The target is a DUF3024 domain-containing protein from Flavilitoribacter nigricans.

Target sequence: MLEKVAQIFKLQHRNQHLYVMEEKQALAKARYYAMEYVEENRPPLHLRDKVDLGFSLDNRELRIFEIRPVYNDPEIKIESDVARAKYIKSRDIWKVYWKRANGNWEPYRPGGDSEVDDITEFFSLLDEDKYGAFWG

Starting binder sequence: MGLVDYEIEYAKLRFLNMFRKRFEKHRVPEEVQREFVEYIRRVQDEYAAELKRRRGGSGELTEAEYEEFKRFVFGEFKREVDELLEEYVRRARR

Predicted starting complex, target first:
Amino acid sequence: MLEKVAQIFKLQHRNQHLYVMEEKQALAKARYYAMEYVEENRPPLHLRDKVDLGFSLDNRELRIFEIRPVYNDPEIKIESDVARAKYIKSRDIWKVYWKRANGNWEPYRPGGDSEVDDITEFFSLLDEDKYGAFWG
Amino acid sequence: MGLVDYEIEYAKLRFLNMFRKRFEKHRVPEEVQREFVEYIRRVQDEYAAELKRRRGGSGELTEAEYEEFKRFVFGEFKREVDELLEEYVRRARR
């Protein structure tokens, strides 16, 4: 009885560790490539007080956004979302979203599937922008 | 204020960056890259100038004209450049 319970607990604990490690690796990779993407794609220094590029990674969601000052106060910045990628822990994949003109987020399905296994594929979709959904 | 001019410059740079990465992916020779870049800049500059001419104006594009510029550049024009690059890649493989 007690030995079986201990074995079940060890197996459940190990599976938990595997998911935690996969998530940590996926999020760390996402942060690294998002930093690289922003650095490669942000405007030159003389434009950055008027328009800039940024990212955030919170709650397993990567956001890519543009940064602009409010019209009446250059010290107040607002974010305009470009794209989102949500990490799906149980499947170790990212789900990609784009923002419609009406402000609603929708799954991005360039070939019928909104999922990517690797976050670098997400950035390739942003660079391709086949339908002008992200940058147009 | 000149905010629209900054947005246009940013949009042009963003567009070129998208193709620079495609040039790297397909190992496009530098001379050919320069031809694409020159074509891109020429068409984008002429479209912006045409938007101004339609209203008989000068100076900066209006916000509405900037939105039209963006729709053209990241829509129809991007598709044209995509097709040109795809054709180049096909011919280079043959």

All structures and effects on binding described here are computed predictions, not measurements.

Q: Consider Tyr10Ser and Arg14Leu in the starting binder, the initial baseline. Tyr10 packs against target Pro43, Val51 and Glu66, hydrogen-bonding to the last, while Arg14 lies against target Trp135. Does the pair raise, lower or preserve binding?

A: It sharply lowers predicted binding, and no reliable pose emerges. Serine is probably too small to replace the ring, though Leu14 may contribute.

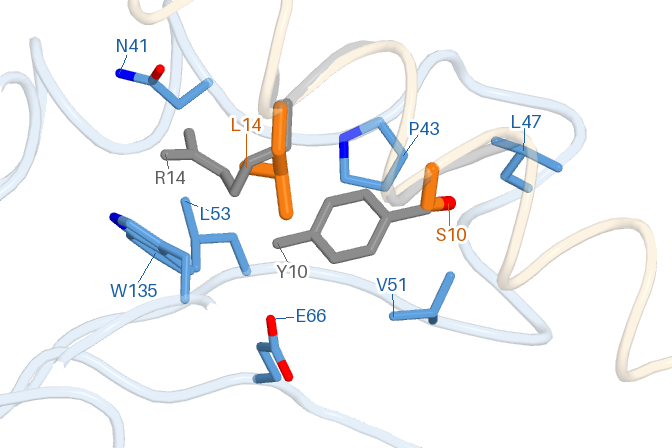
Tyr10Ser and Arg14Leu are overlaid on the baseline pose near target Pro43, Val51, Glu66 and Trp135, with old side chains gray, new ones orange and target residues blue. In every panel, a dashed line is a polar contact in that particular model; some don't hold up in repeat predictions, and the text doesn't count them.

Q: Binder Leu3 grazes target Lys50, Tyr10 bonds to target Glu66, and Met18 rests on target Trp135. Is the Leu3Ile, Tyr10Phe, Met18Glu mutant predicted to bind more strongly?

A: No, it appears far weaker, with no dependable placement. Losing tyrosine's hydroxyl or putting a charge against tryptophan could each be costly.

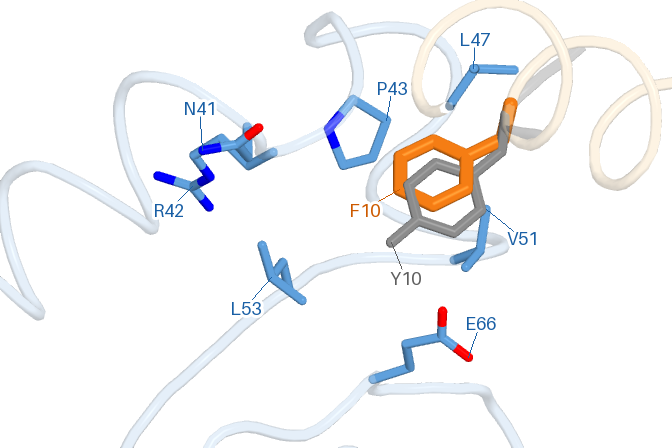
Tyr10Phe is overlaid on the baseline pose near target Pro43, Val51 and Glu66.

Q: Binder Leu3 only brushes target Lys50, as Lys70 does target Trp135 and Gly136. Should Leu3Tyr with Lys70Met go into affinity maturation?

A: No; predicted binding falls steeply and the pose becomes uncertain. Such light contacts do not explain the loss.

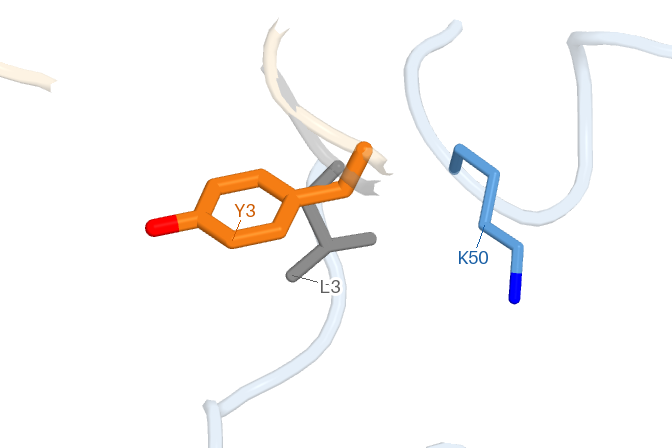
Leu3Tyr is overlaid on the baseline pose beside target Lys50.

Q: Consider Glu9Lys, Pro29Ser and Phe74Tyr. Binder Glu9 hydrogen-bonds to target His46 and touches target Leu47, Pro29 has no stable contact, and Phe74 covers target Trp135 and Gly136. What happens to binding?

A: It is predicted to drop greatly, leaving no credible pose. The charge reversal, added hydroxyl or altered loop could be responsible.

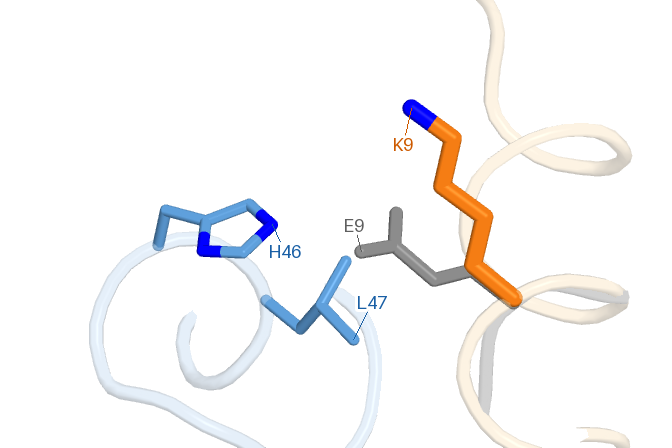
Glu9Lys is overlaid on the baseline pose near target His46 and Leu47.

Q: Binder Glu7 forms a salt bridge with target Arg68, Glu9 meets target His46 and Leu47, and Phe74 meets target Trp135 and Gly136. Is Glu7Gly, Glu9Asp, Phe74Met predicted to bind more tightly?

A: No, it appears weaker. Gly7 loses contact and Asp9 scarcely reaches Leu47, although Met74 keeps both partners and adds target Asp129. Glycine may loosen the helix and leave Arg68 uncovered.

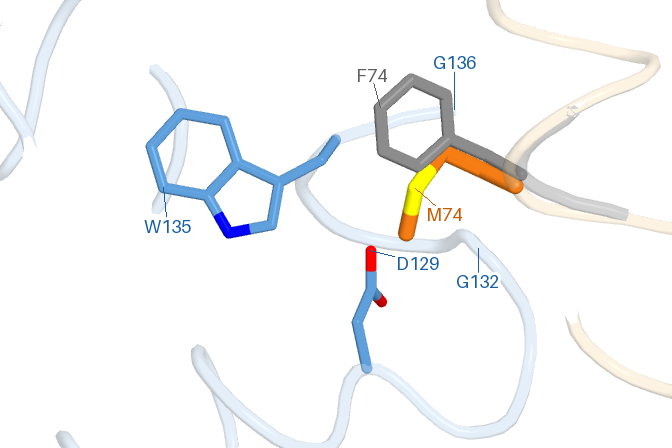
Phe74Met is shown with target Asp129, Trp135 and Gly136.

Q: Binder Leu13 sits against target Pro44, while Ser58 and Leu84 make no lasting contact. Should Leu13His, Ser58Gly and Leu84Arg advance?

A: Yes; they are predicted to boost binding, and this mutant becomes the baseline. His13 stays on Pro44 and hydrogen-bonds to the backbone of target Arg42, but no single substitution can be credited.

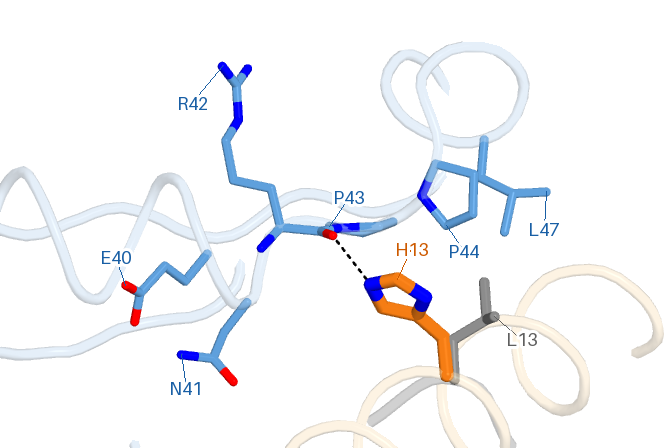
Leu13His is shown with target Arg42 and Pro44.

Q: Consider Glu9Trp, Tyr10Asp and Phe74Met. The original residues contact target His46 and Leu47; Pro43, Val51 and Glu66; and Trp135 and Gly136, respectively. Does binding rise, fall or hold?

A: It falls heavily in the prediction, without a trustworthy pose. Asp10 plausibly does harm by placing a short, negative side chain near nonpolar residues and target Glu66.

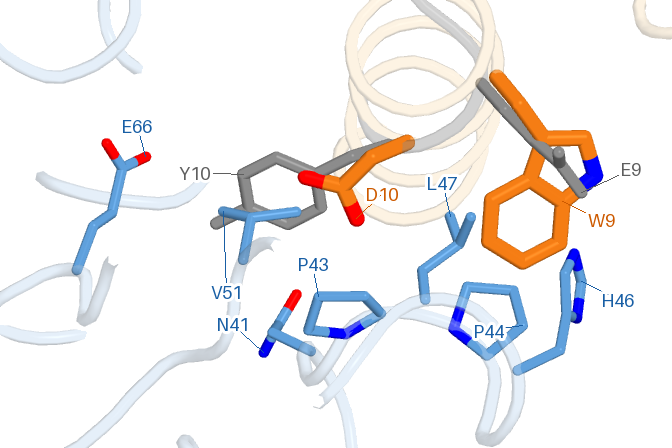
Tyr10Asp and Glu9Trp are overlaid on the baseline pose near target His46, Leu47, Val51 and Glu66.

Q: Binder Glu7 pairs with target Arg68, and loop residue Thr62 has no steady partner. Is Glu7Pro with Thr62Val predicted to bind more strongly?

A: Yes, it appears much stronger and becomes the baseline. Pro7 packs against Arg68. Binder Tyr10 trades its bond to target Glu66 for the backbone of target Asn41, Leu3 reaches target Tyr71, and Arg22 bonds to the backbone of target Asp127, while Glu9 loses its contacts. Proline, often tolerated early in a helix, may reseat the binder, though Val62 could also matter.

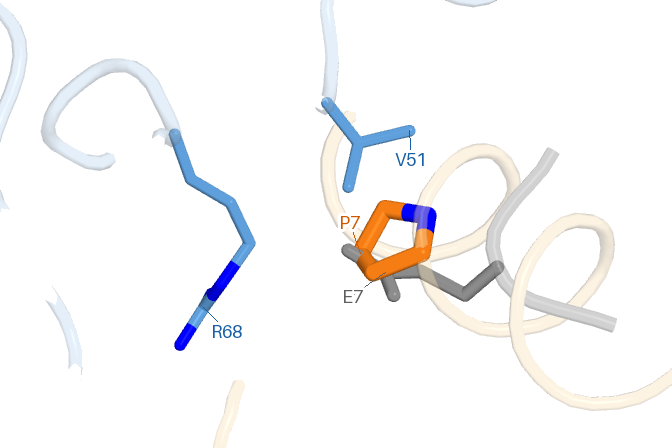
Glu7Pro is shown with target Val51 and Arg68.

Q: Binder Leu3 now leans on target Tyr71, and Lys70 on target Gly136. Should Leu3Met and Lys70Val be kept?

A: No; they seem to undermine predicted binding severely. Val70 still touches Gly136, but Met3 disengages, and the new contacts of binder Pro7, Tyr10 and Arg22 vanish. Leu3 may help position the first helix.

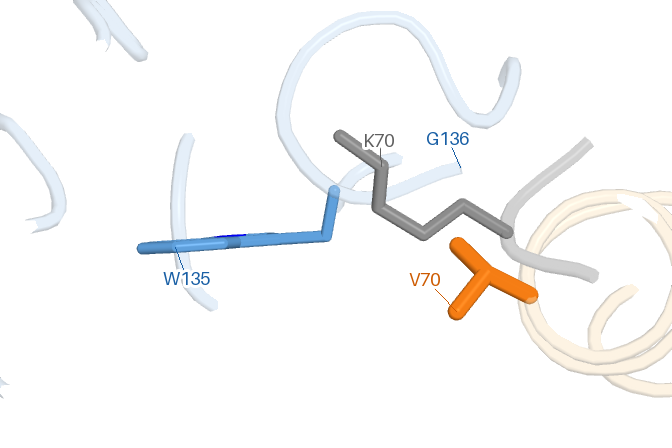
Lys70Val is shown with target Trp135 and Gly136.

Q: Consider His13Leu and Arg94Gln. Binder His13 now only packs against target Pro44, and terminal Arg94 has no regular contact. How does binding respond?

A: It is predicted to be preserved, and the baseline stays. Leu13 also covers Pro44, suggesting that packing matters more here than histidine's polarity.

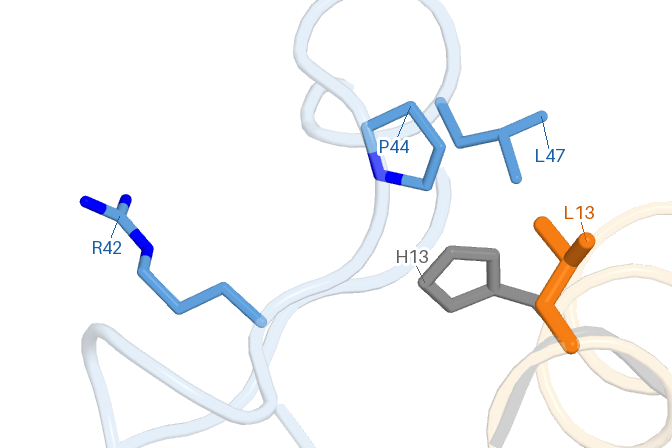
His13Leu is shown with target Arg42, Pro44 and Leu47.

Q: Binder Tyr10 bonds to the backbone of target Asn41 and contacts target Pro43, Val51 and Glu66; His13 touches target Pro44. Is Tyr10Thr with His13Met a stronger predicted binder?

A: No, it appears weaker. Met13 retains Pro44, but Thr10 keeps only Pro43, and binder Arg22 loses its backbone bonds. Threonine has a hydroxyl but probably lacks the reach and surface.

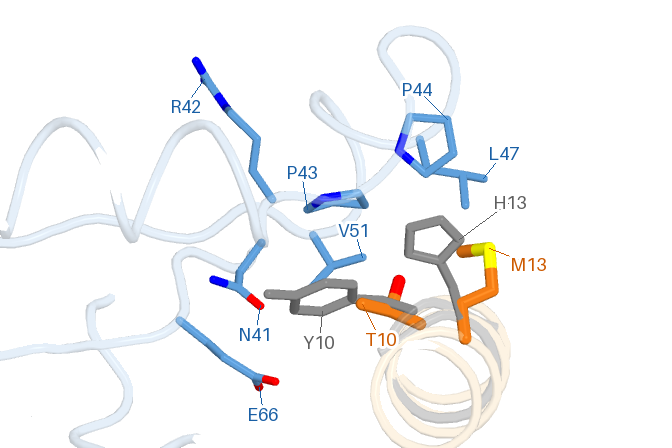
Tyr10Thr and His13Met are shown with target Asn41, Pro43, Pro44 and Val51.

Q: Neither binder Phe15, in the first helix, nor Glu65, in the third, consistently touches the target. Should Phe15Leu and Glu65Asp go forward?

A: Yes; predicted binding improves, giving a new baseline. Neither new residue makes steady contact, but binder Leu3 shifts to target Lys50, Glu9 regains target Leu47, and Tyr10 adds target Arg42. The effect is presumably indirect, perhaps through helix packing.

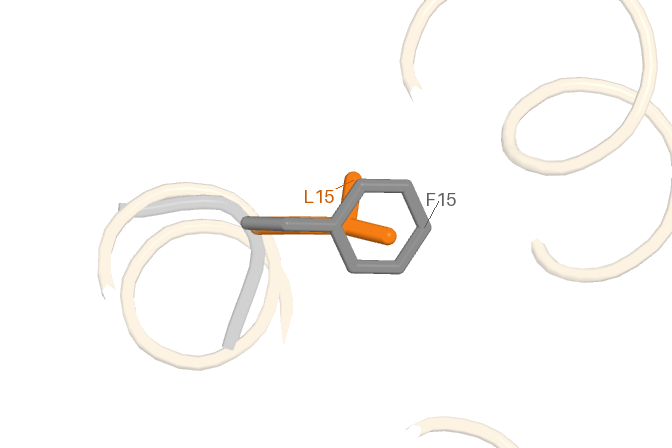
Phe15Leu is shown, with no target residue near enough to draw.

Q: Consider His13Met, Arg14Ser and Lys70Tyr. Binder His13 contacts target Pro44, Lys70 contacts target Gly136, and Arg14 lies on target Trp135 while hydrogen-bonding to target Tyr37 and Asn41. Is binding raised, lowered or preserved?

A: Predicted binding is greatly lowered, and the pose changes. Met13 lands on target Tyr32 and Met35, Ser14 skims Met35, and Tyr70 has no stable partner. Losing a long side chain against Trp135 may unseat the binder.

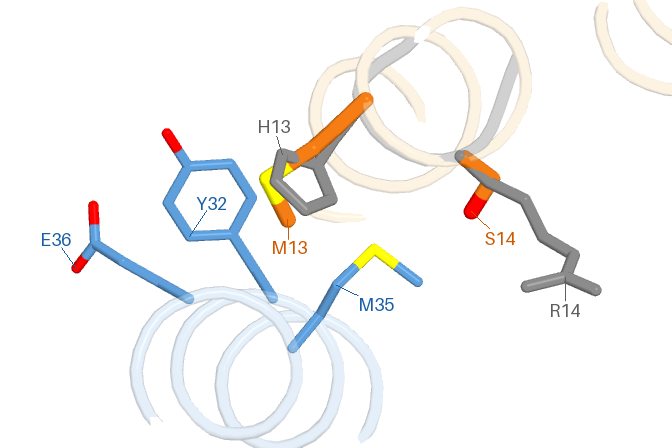
His13Met and Arg14Ser are shown near target Tyr32, Met35 and Glu36, with the old binder overlaid on the new pose.

Q: Binder Arg14 and Met18 both contact target Trp135, while binder Tyr66 hydrogen-bonds to target Glu66 and lies against target Arg68. Is Arg14Met, Met18His, Tyr66Arg predicted to bind more strongly?

A: No, it appears far weaker. Met14 packs against target Asn41 and Trp135, but His18 merely brushes target Asp127 and Glu128, and Arg66 sits near Arg68. Charge repulsion and lost packing at position 18 are the likely costs.

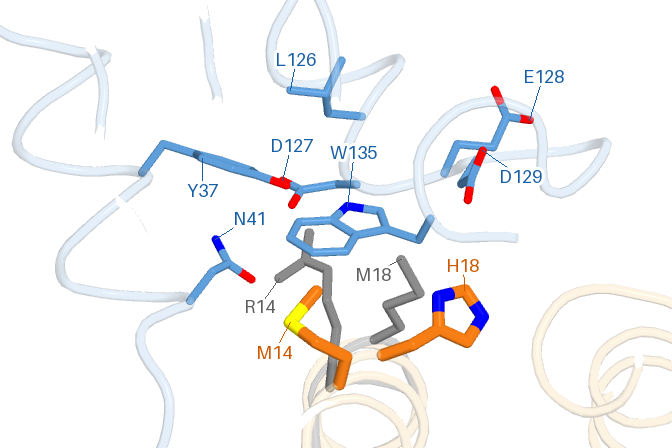
Arg14Met and Met18His are shown with target Asn41, Asp127, Glu128 and Trp135.

Q: Binder Pro7 touches target Arg68, Phe74 covers target Trp135 and Gly136, and Lys78 bonds to the backbone of target Glu128 and Asp129. Should Pro7Leu, Phe74Tyr and Lys78Arg advance?

A: No; predicted binding declines. Leu7 adds target Val51, Tyr74 keeps its partners, and Arg78 shifts to target Asp129 and Lys130. Binder Met18 leaves Trp135, but the contacts offer no clear cause.

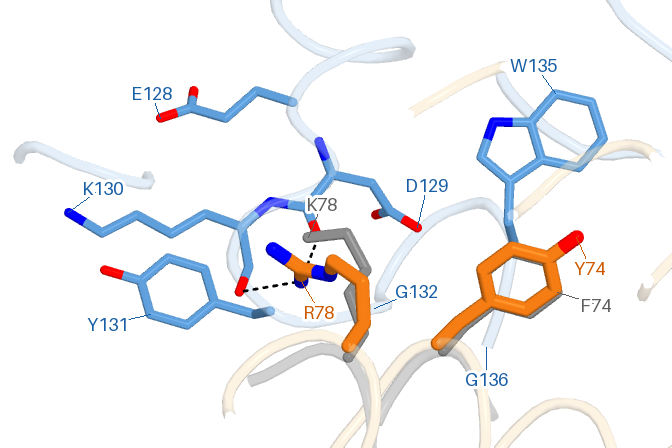
Lys78Arg and Phe74Tyr are shown with target Asp129, Lys130, Trp135 and Gly136.

Q: Consider Arg14Met and Arg71Ala. Binder Arg14 engages target Tyr37, Asn41 and Trp135, while Arg71 grazes target Gly136. What becomes of binding?

A: It is predicted to hold, and the baseline stays. Met14 gives up the hydrogen bonds but packs against Asn41 and Trp135, and Ala71 still grazes Gly136. Length and packing seem to matter more than charge at position 14, pointing to His18 or Arg66 in the earlier Met14 mutant's loss.

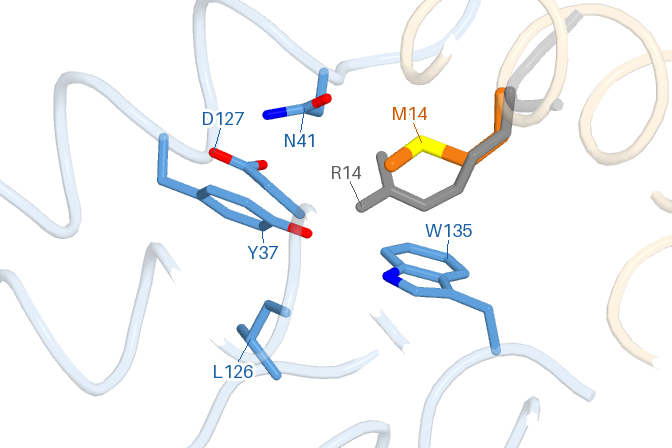
Arg14Met is shown with target Tyr37, Asn41 and Trp135.

The best design carries Glu7Pro, Leu13His, Phe15Leu, Ser58Gly, Thr62Val, Glu65Asp and Leu84Arg, and is predicted, with a confident interface, to bind far better than the start.

Final binder sequence: MGLVDYPIEYAKHRLLNMFRKRFEKHRVPEEVQREFVEYIRRVQDEYAAELKRRRGGGGELVEADYEEFKRFVFGEFKREVDERLEEYVRRARR

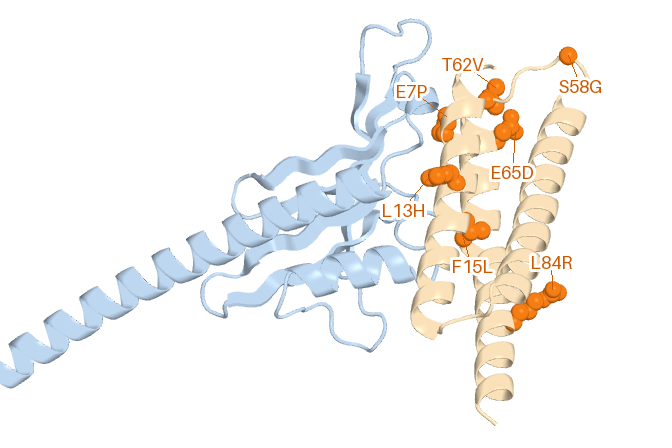
The final complex shows the target in pale blue, the binder in pale orange and the changed side chains as orange spheres.

The predictions favor a binder whose first and third helices carry the interface. They favor tyrosine at binder position 10, packing on target Pro43 and Val51 and bonding to the target backbone, and histidine or leucine at 13 against target Pro44. Target Trp135 appears to want long or aromatic neighbors: binder Arg14 or Met14, Met18 and Phe74. Near target Arg68, the favored binder residues are Pro7, Tyr66 and salt-bridging Glu63, while binder Lys21, Arg22 and Lys78 engage the acidic target stretch from Asp127 to Asp129.

The predictions argue against replacing binder Tyr10, shortening position 14 to serine, or putting positive charge at 66. Every mutant altering binder Leu3, Glu9, Met18, Lys70 or Phe74 also fares worse. Because substitutions always come in groups, these preferences remain inferences.